# Nanobody designs against a STAS-like domain

Our target was a STAS-like domain-containing protein from Actinomycetes.

Target sequence: MSKSTRGRLVLRRHIKVVEYAGTFAENKDAAAVIRDTWLLPALKRSADEVEMDFENVEYATQSFIHAMLAKVIRTNGEWLDLITFSNCSDAVQGIIEIVVDYAQETD

Starting nanobody, numbered sequentially along the chain: EVQLVESGGGQVETGGSLRLSCQASGSVSRIRAYAWFRQRPGKEREFVATIGAKVPIVTYGSSVKGRFTISRDNAKSTVYLQMNSLKPEDTAVYYCYAEMPLGSSWGQGTQVTVSS

Structure prediction before any mutation:
């Protein structure tokens, strides 16, 4: 990641979802790996910006997206200012929107 | 009802970086998406990047993909454009844009000049 010579820069993490979940993202264990190994540590440790890259992910089940994101969003809704979702197909975009909307609603 | 104010433009050398900001005010809860557009000398206004206001799904124009990053801070009603690896052809007036269900708003633009 970038080096700073004048103070701490916000680090940017790039997570390629296809590398963990394949073109048809449905495996909840793969979602948990992404969440627990890469997403949560980047957000908690350094408040790093995170790009969730869905290039070559043709479809994602709601259960996969929920497993990856719901706890993250419910833990700290402000972390959505640190996350972006890129290269989303229309199908993946729709599922992400549903999951994020639901996770942001209060109990 | 939404006002947009850009800042952060200026002059920079080829290969350099700039970060643009756009602060929204007014009926900001109605904004569905923010975008950056630019108008290069002698050209029509062209799309640069967009980000959803509620869900941060992003899309980039092909000429800037990999070099520019759009982001936002909803608590400050602010959207950013981080421009890296700048080239002379990135010289343009950059406009902030907000889309609402019943219309849209444009900022006044900020000049970015990339020298060789």
């Amino acid at each position: 990641m970038s080096k700073s010579t004048r103070g701490r820069l916000v680090l940017r993490r790039h997570i390629k979802v296809v590398e963990y979940a394949g073109t048809f993202a449905e495996n909840k264990d793969a979602a948990a790996v992404i969440r627990d190994t890469w997403l949560l540590p980047a957000l908690k440790r350094s408040a790093d910006e995170v790009e969730m890259d869905f290039e070559n992910v043709e479809y994602a089940t709601q259960s996969f997206i929920h497993a990856m994101l719901a706890k993250v969003i419910r833990t700290n809704g402000e972390w959505l200012d640190l996350i972006t979702f890129s290269n989303c197909s229309d199908a993946v975009q729709g599922i992400i929107e549903i999951v994020v909307d639901y996770a942001q609603e209060t109990d | 009802e939404v006002q947009l104010v850009e800042s952060g433009g200026g002059q920079v050398e080829t290969g350099g970086s700039l970060r643009l900001s756009c602060q929204a005010s007014g009926s900001v809860s109605r904004i569905r998406a923010y975008a950056w557009f630019r108008q290069r000398p002698g050209k029509e206004r062209e799309f640069v990047a967009t980000i959803g206001a509620k869900v941060p799904i992003v899309t980039y124009g092909s000429s800037v993909k990999g070099r520019f990053t759009i982001s936002r801070d909803n608590a400050k009603s602010t959207v950013y454009l981080q421009m890296n690896s700048l080239k002379p052809e990135d010289t343009a007036v950059y406009y902030c844009y907000a889309e609402m269900p019943l219309g849209s708003s444009w900022g006044q633009g900020t000049q970015v000049t990339v020298s060789s």

Every structure and binding change here came from a computational model judging predicted interfaces, and none was measured.

## Ala33Ser + Leu102Gly

We began with the binder's Ala33 in CDR1 and Leu102 in CDR3, neither in steady contact with the target. The Ala33Ser + Leu102Gly form was predicted to grip more tightly, and it became the current lead. The new residues made no steady contact either, so the interface offered no explanation.

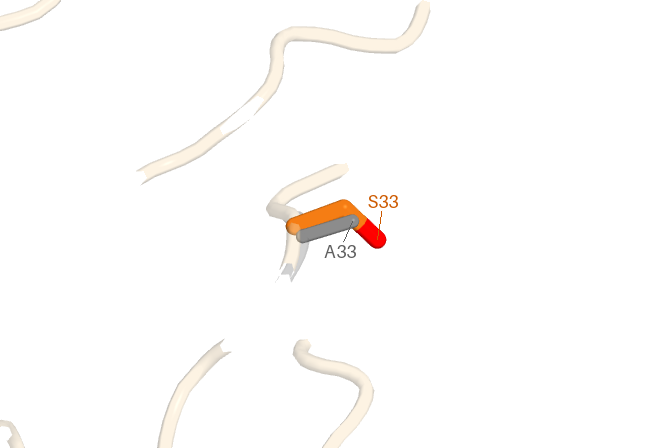
Ala33Ser, with no target residue near enough to draw; close-ups show old side chains in gray, new ones in orange and target residues in blue. Dashes in these pictures mark polar contacts in a single prediction; the text counts only contacts that most of the models share.

## Ile51Val + Pro56Lys + Ile57Val + Val58Lys

Next came CDR2, where Ile51 grazed the target's Thr84. Pro56 rested on the target's Leu80, Ile83, Thr84 and Phe85, Ile57 on Phe85, Gln93 and Glu97, and Val58 on Thr84 and Ser86. Pro56 and Val58 also formed backbone hydrogen bonds with Phe85.

This design's affinity was estimated to be lower than the current lead's. The pose shifted, and Lys56 gained a salt bridge to the target's Glu49, but Val57 lost Glu97 and Lys58 lost Ser86. Those losses may have outweighed the bridge.

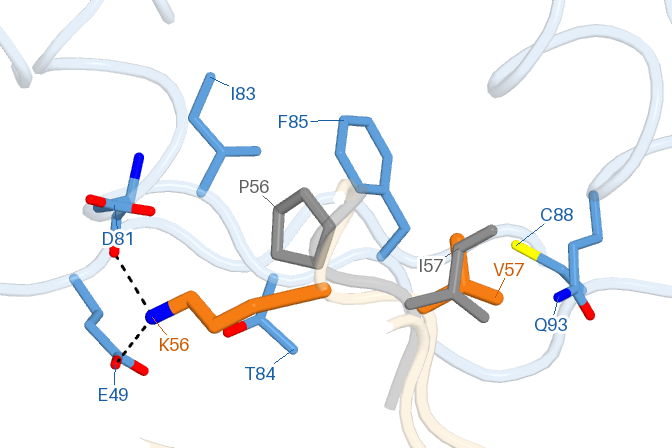
Pro56Lys and Ile57Val, with target residues including Glu49, Asp81 and Phe85.

## Ile57Leu

Here only Ile57 changed, where it lay against the target's Phe85, Gln93 and Glu97. Once Ile57Leu was made, the modelled interaction was undermined. Leucine kept those partners and added Cys88, so the contacts did not explain the decline. Perhaps isoleucine's branching near the backbone better suited an extended chain.

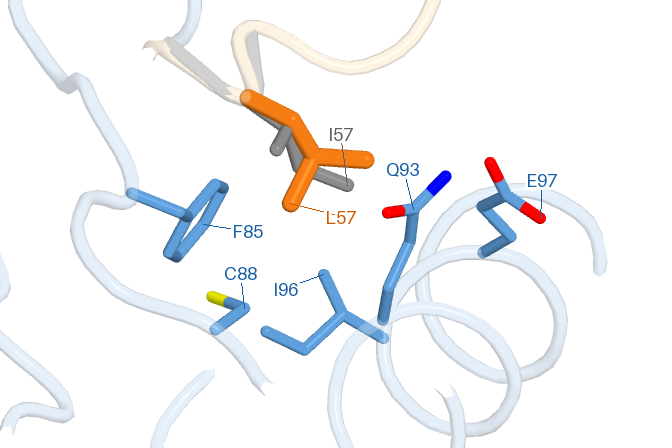
Ile57Leu beside the target's Phe85, Cys88, Gln93, Ile96 and Glu97.

## Pro56Leu + Ile57Val

Pro56 covered the target's Leu80 and Ile83 through Phe85, while Ile57 reached Glu97. In silico, this design's affinity declined relative to the current lead. Leu56 lay on the target's Asp81 and Thr84, away from the hydrophobic side chains, and Val57 missed Glu97. The binder's Arg72 also lost its salt bridge to Asp81. Any of these could have contributed.

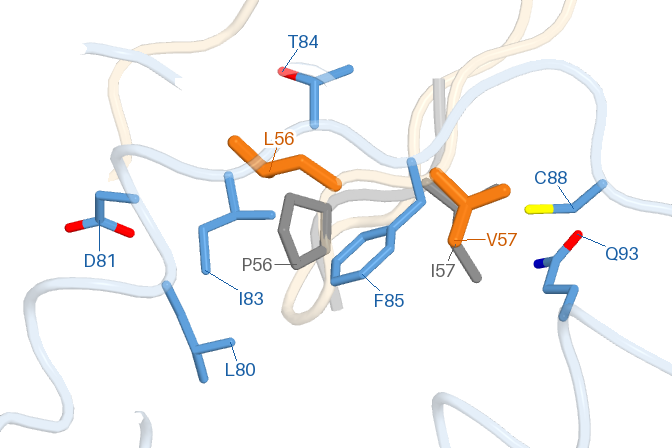
Pro56Leu and Ile57Val, with target residues including Asp81, Thr84 and Phe85.

## Ser29Gly + Ser33Ala + Lys54Arg + Pro56Ala

The binder's Ser29 and Ser33 had no steady partners, Lys54 formed a salt bridge with the target's Asp101, and Pro56 sat on the patch around Ile83. The combination was a predicted loss for binding. In a shifted pose, Arg54 kept the bridge and hydrogen-bonded to the target's Gln104, but little Ala56 packed only against Thr84. Thinner packing was one plausible cause, and undoing the earlier Ala33Ser another.

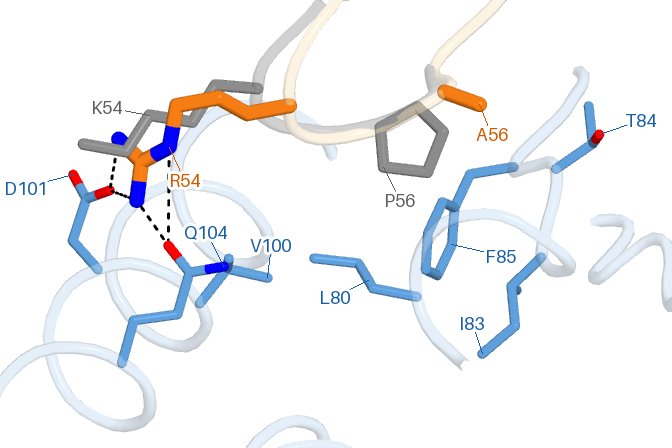
Pro56Ala and Lys54Arg, with target residues including Thr84, Asp101 and Gln104.

## Ile51Val + Pro56Leu + Ile57Tyr + Val58Ile

Ile51 brushed the target's Thr84, and the binder's residues 56 to 58 ran alongside Phe85. This form was predicted to grip far less tightly than the current lead. No reliable pose emerged. Tyrosine may have crowded the site, though no change was isolated.

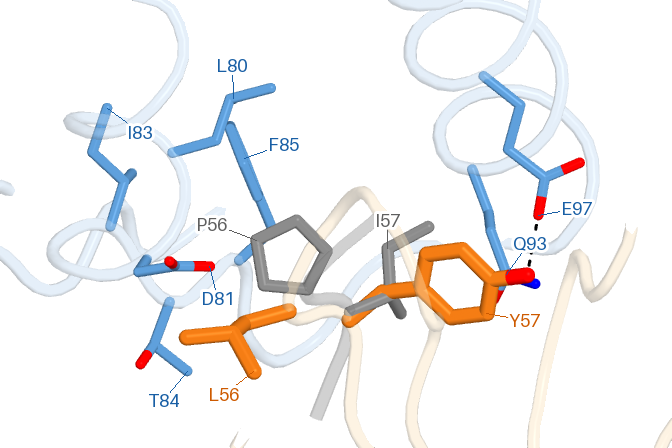
Pro56Leu and Ile57Tyr, with target residues including Phe85, Gln93 and Glu97.

## Val55Met

The binder's Val55 nestled against the target's Phe85, Glu97 and Val100. The Val55Met variant's affinity was estimated to be far below the current lead's, and the model could not place it confidently. Methionine is also hydrophobic, so the likely lesson concerned shape: this spot seemed to suit a short, branched side chain.

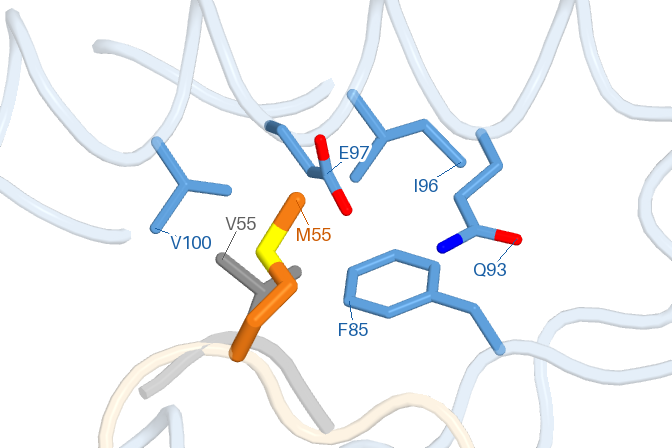
Val55Met, with target residues including Phe85, Glu97 and Val100.

## Pro56Glu + Ile57Thr

Pro56 and Ile57 both leaned on the target's Phe85. Once these changes were made, the predicted interaction was severely undermined, leaving no dependable pose. Glutamate may have been repelled by the target's Glu49 and Asp81, while threonine offered less hydrophobic surface.

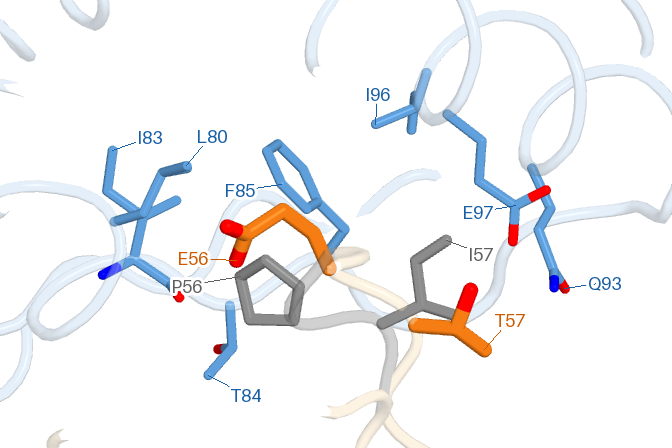
Ile57Thr and Pro56Glu laid onto the earlier design's pose, near the target's Ile83, Phe85 and Gln93.

## Val55Leu + Val58Asn

Val55 touched the target's Phe85, Glu97 and Val100, and Val58 touched Thr84 and Ser86. In silico, affinity fell far below the current lead's, and the binding arrangement was uncertain. Extra length at 55, polarity at 58, or both might have spoiled the fit.

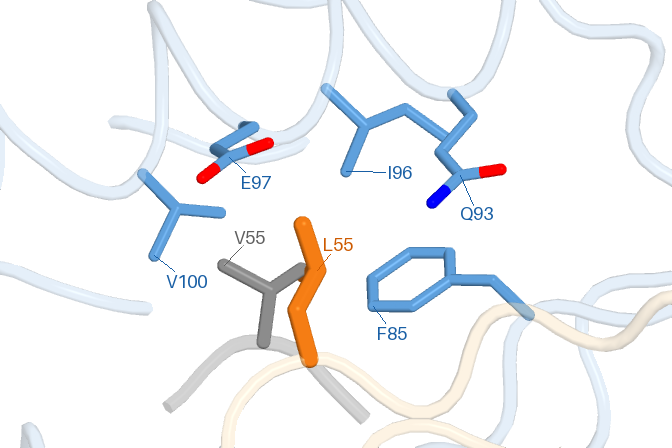
Val55Leu, with target residues including Phe85, Ile96 and Val100.

## Lys54Arg

Now Lys54, the salt-bridge partner of the target's Asp101, changed alone. Lys54Arg was a predicted gain for binding and became the current lead. Arginine formed the same bridge with no new partner. Its broad, charged tip may have met the carboxylate more favorably.

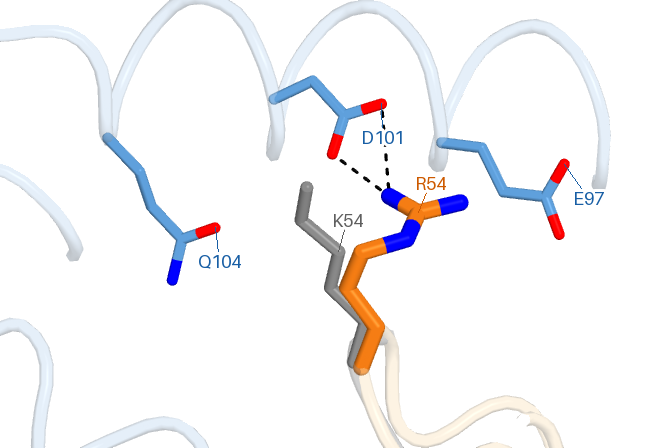
Lys54Arg beside the target's Glu97, Asp101 and Gln104.

## Val55Leu + Pro56Leu + Ile57Pro + Val58Thr

These binder residues formed the stretch lying along the target's Phe85. The resulting form was expected to grip far less tightly than the current lead, and it had no trustworthy pose. Among several suspects, proline at 57 could have distorted the backbone pairing on either side.

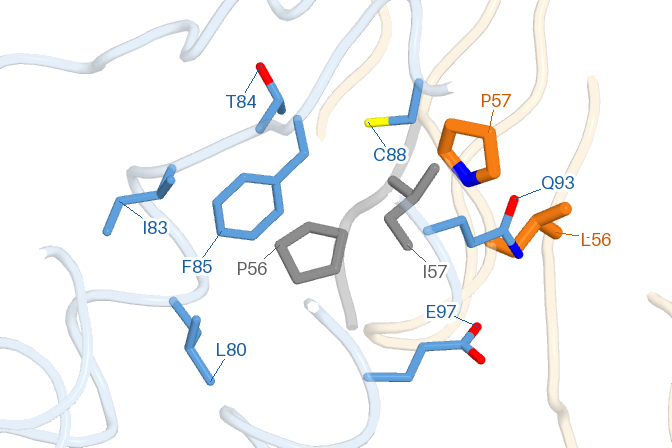
Pro56Leu and Ile57Pro laid onto the earlier design's pose, near the target's Thr84, Phe85 and Gln93.

## Val55Tyr + Val58Phe

The binder's valines lay against the target's Phe85 and Val100 at position 55, and Thr84 and Ser86 at 58. This design's affinity was estimated to be much lower than the current lead's. Its placement was unresolved, and aromatic rings were probably too bulky at one or both positions.

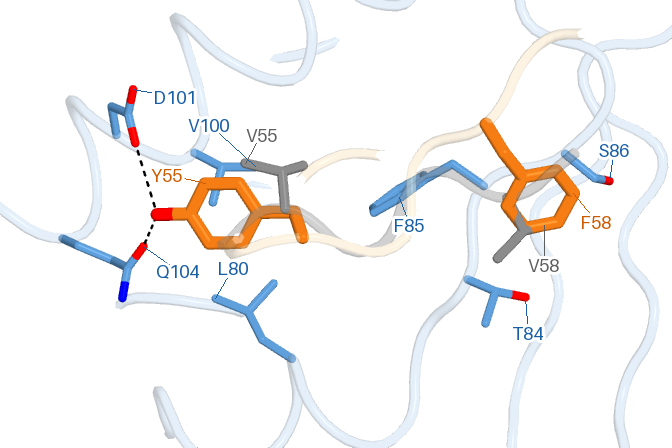
Val55Tyr and Val58Phe, with target residues including Phe85, Ser86 and Val100.

## Arg54Tyr + Pro56Ala + Ile57Leu + Val58Ile

Arg54 paired with the target's Asp101, while the other three residues lined the strand around Phe85. Once these changes were made, the modelled interaction was greatly weakened, with no convincing pose. Tyrosine could not supply the salt bridge, and Ile57Leu had already fared worse alone, so the costs may have accumulated.

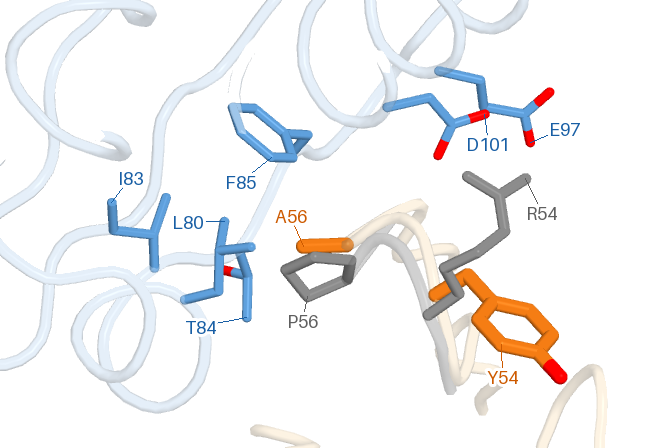
Arg54Tyr and Pro56Ala laid onto the earlier design's pose, near the target's Ile83, Phe85 and Asp101.

## Ser29Gly + Arg32Lys + Arg54Lys + Pro56Lys

Ser29 and Arg32 in CDR1 had no steady target contact. Arg54 bridged to the target's Asp101, and Pro56 covered the patch around Ile83. In silico, this design's affinity improved over the current lead, which it replaced.

The pose shifted. Lys54 kept the bridge and hydrogen-bonded to the target's Gln104. Lys56 formed a salt bridge with Glu49, hydrogen-bonded to Asp81's backbone, packed against Asp81 and Ile83, and preserved the backbone bond to Phe85. The binder's Ile57 gained the target's Cys88 and Ile96, though its Arg72 and Asn74 lost hydrogen bonds.

Lys56 had appeared earlier in a design predicted to be weaker, but this time Ile57 and Val58 were intact. That may have let its charge pay off, although no single change could take the credit.

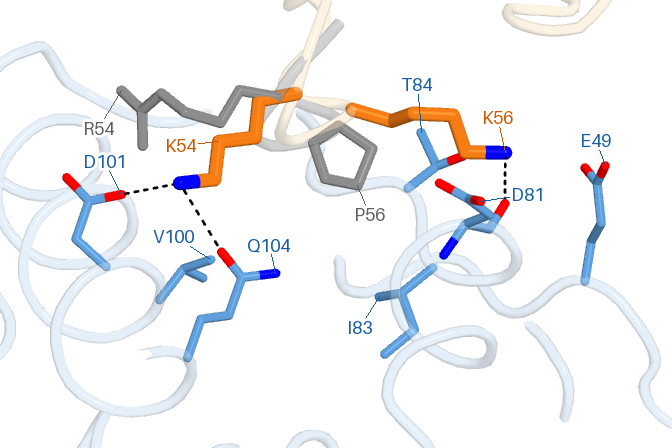
Pro56Lys and Arg54Lys, with target residues including Glu49, Asp81, Asp101 and Gln104.

## Val55Leu + Lys56Tyr + Ile57Trp + Val58Asn

Lys56 held the target's Glu49, while Val55, Ile57 and Val58 packed around Phe85. Together these changes were a large predicted loss for binding, and no pose could be trusted. Removing the charge while adding bulk probably disrupted the loop's fit.

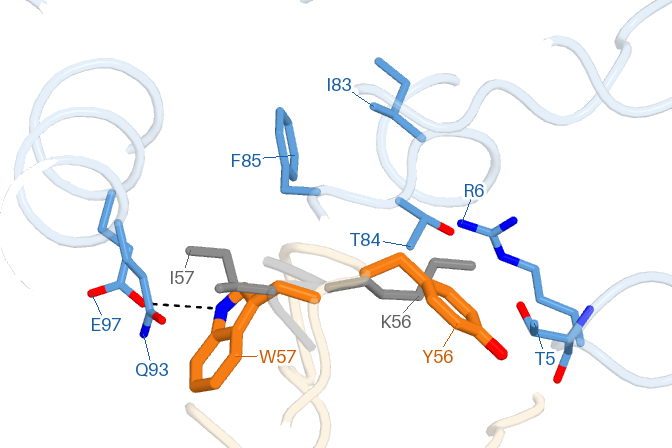
Lys56Tyr and Ile57Trp, with target residues including Thr84, Phe85 and Gln93.

## Val58Asn

Val58 rested on the target's Thr84 and Ser86 and bonded to Phe85 through its backbone. The Val58Asn form was predicted to grip far less tightly than the current lead. Asparagine kept the backbone bond but lost the packing, suggesting that valine's side chain mattered even against polar neighbors.

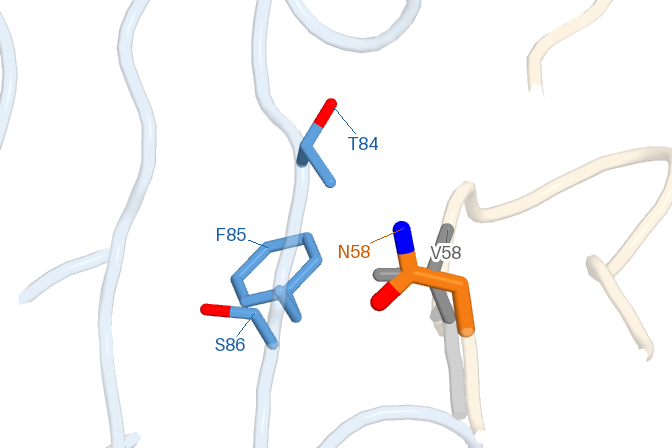
Val58Asn beside the target's Thr84, Phe85 and Ser86.

## Lys56Leu

Lys56 engaged the target's Glu49, Asp81 and Ile83. The Lys56Leu variant's affinity was estimated to be far lower than the current lead's. Leucine packed against Asp81 and Thr84 and kept the backbone bond to Phe85, but the salt bridge and the hydrogen bond to Asp81 vanished. The binder's Ile57 also lost the target's Ile96, and Val58 lost Thr84. Lysine thus seemed to support its neighbors' packing as well as matching the acidic surface.

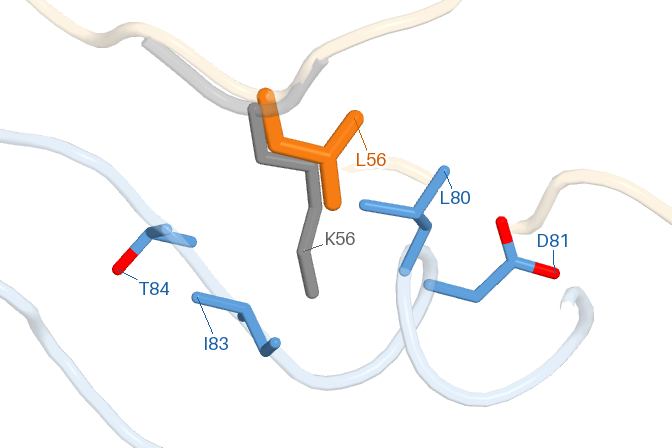
Lys56Leu, with the old binder laid onto the new pose, near the target's Leu80, Asp81, Ile83 and Thr84.

## What this target wants from a binder

The best design carried Ser29Gly + Arg32Lys + Ala33Ser + Pro56Lys + Leu102Gly, with position 54 back at lysine. It was predicted to bind far better than the start, with moderate confidence in its interface.

Final sequence: EVQLVESGGGQVETGGSLRLSCQASGSVGRIKSYAWFRQRPGKEREFVATIGAKVKIVTYGSSVKGRFTISRDNAKSTVYLQMNSLKPEDTAVYYCYAEMPGGSSWGQGTQVTVSS

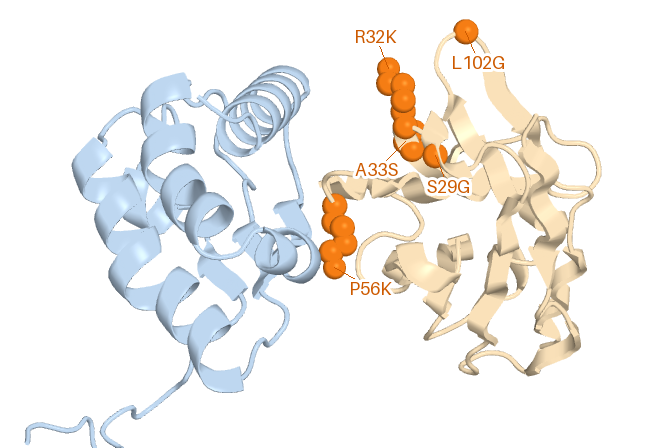
The final complex, with the target in pale blue, the binder in pale orange and side chains differing from the start as orange spheres.

CDR2 carried the modelled interface, helped by a hydrogen bond from the framework's Lys65 to the target's Asn87. The predictions favored a positive charge at binder position 54, facing the target's Asp101, and lysine at 56, facing Glu49 and Asp81, when its neighbors were intact. They also favored compact, branched hydrophobic residues: Val55 against the target's Phe85 and Val100, Ile57 against Phe85, Cys88 and the helix from Gln93 to Glu97, and Val58 against Thr84 and Ser86. Backbone bonds from 56 and 58 to Phe85 accompanied this packing but did not appear sufficient alone.

The predictions argued against methionine at 55, leucine at 56 or 57, and asparagine at 58. Aromatic residues in this stretch, glutamate at 56 and proline at 57 also looked worth avoiding, though they were tried only in combination.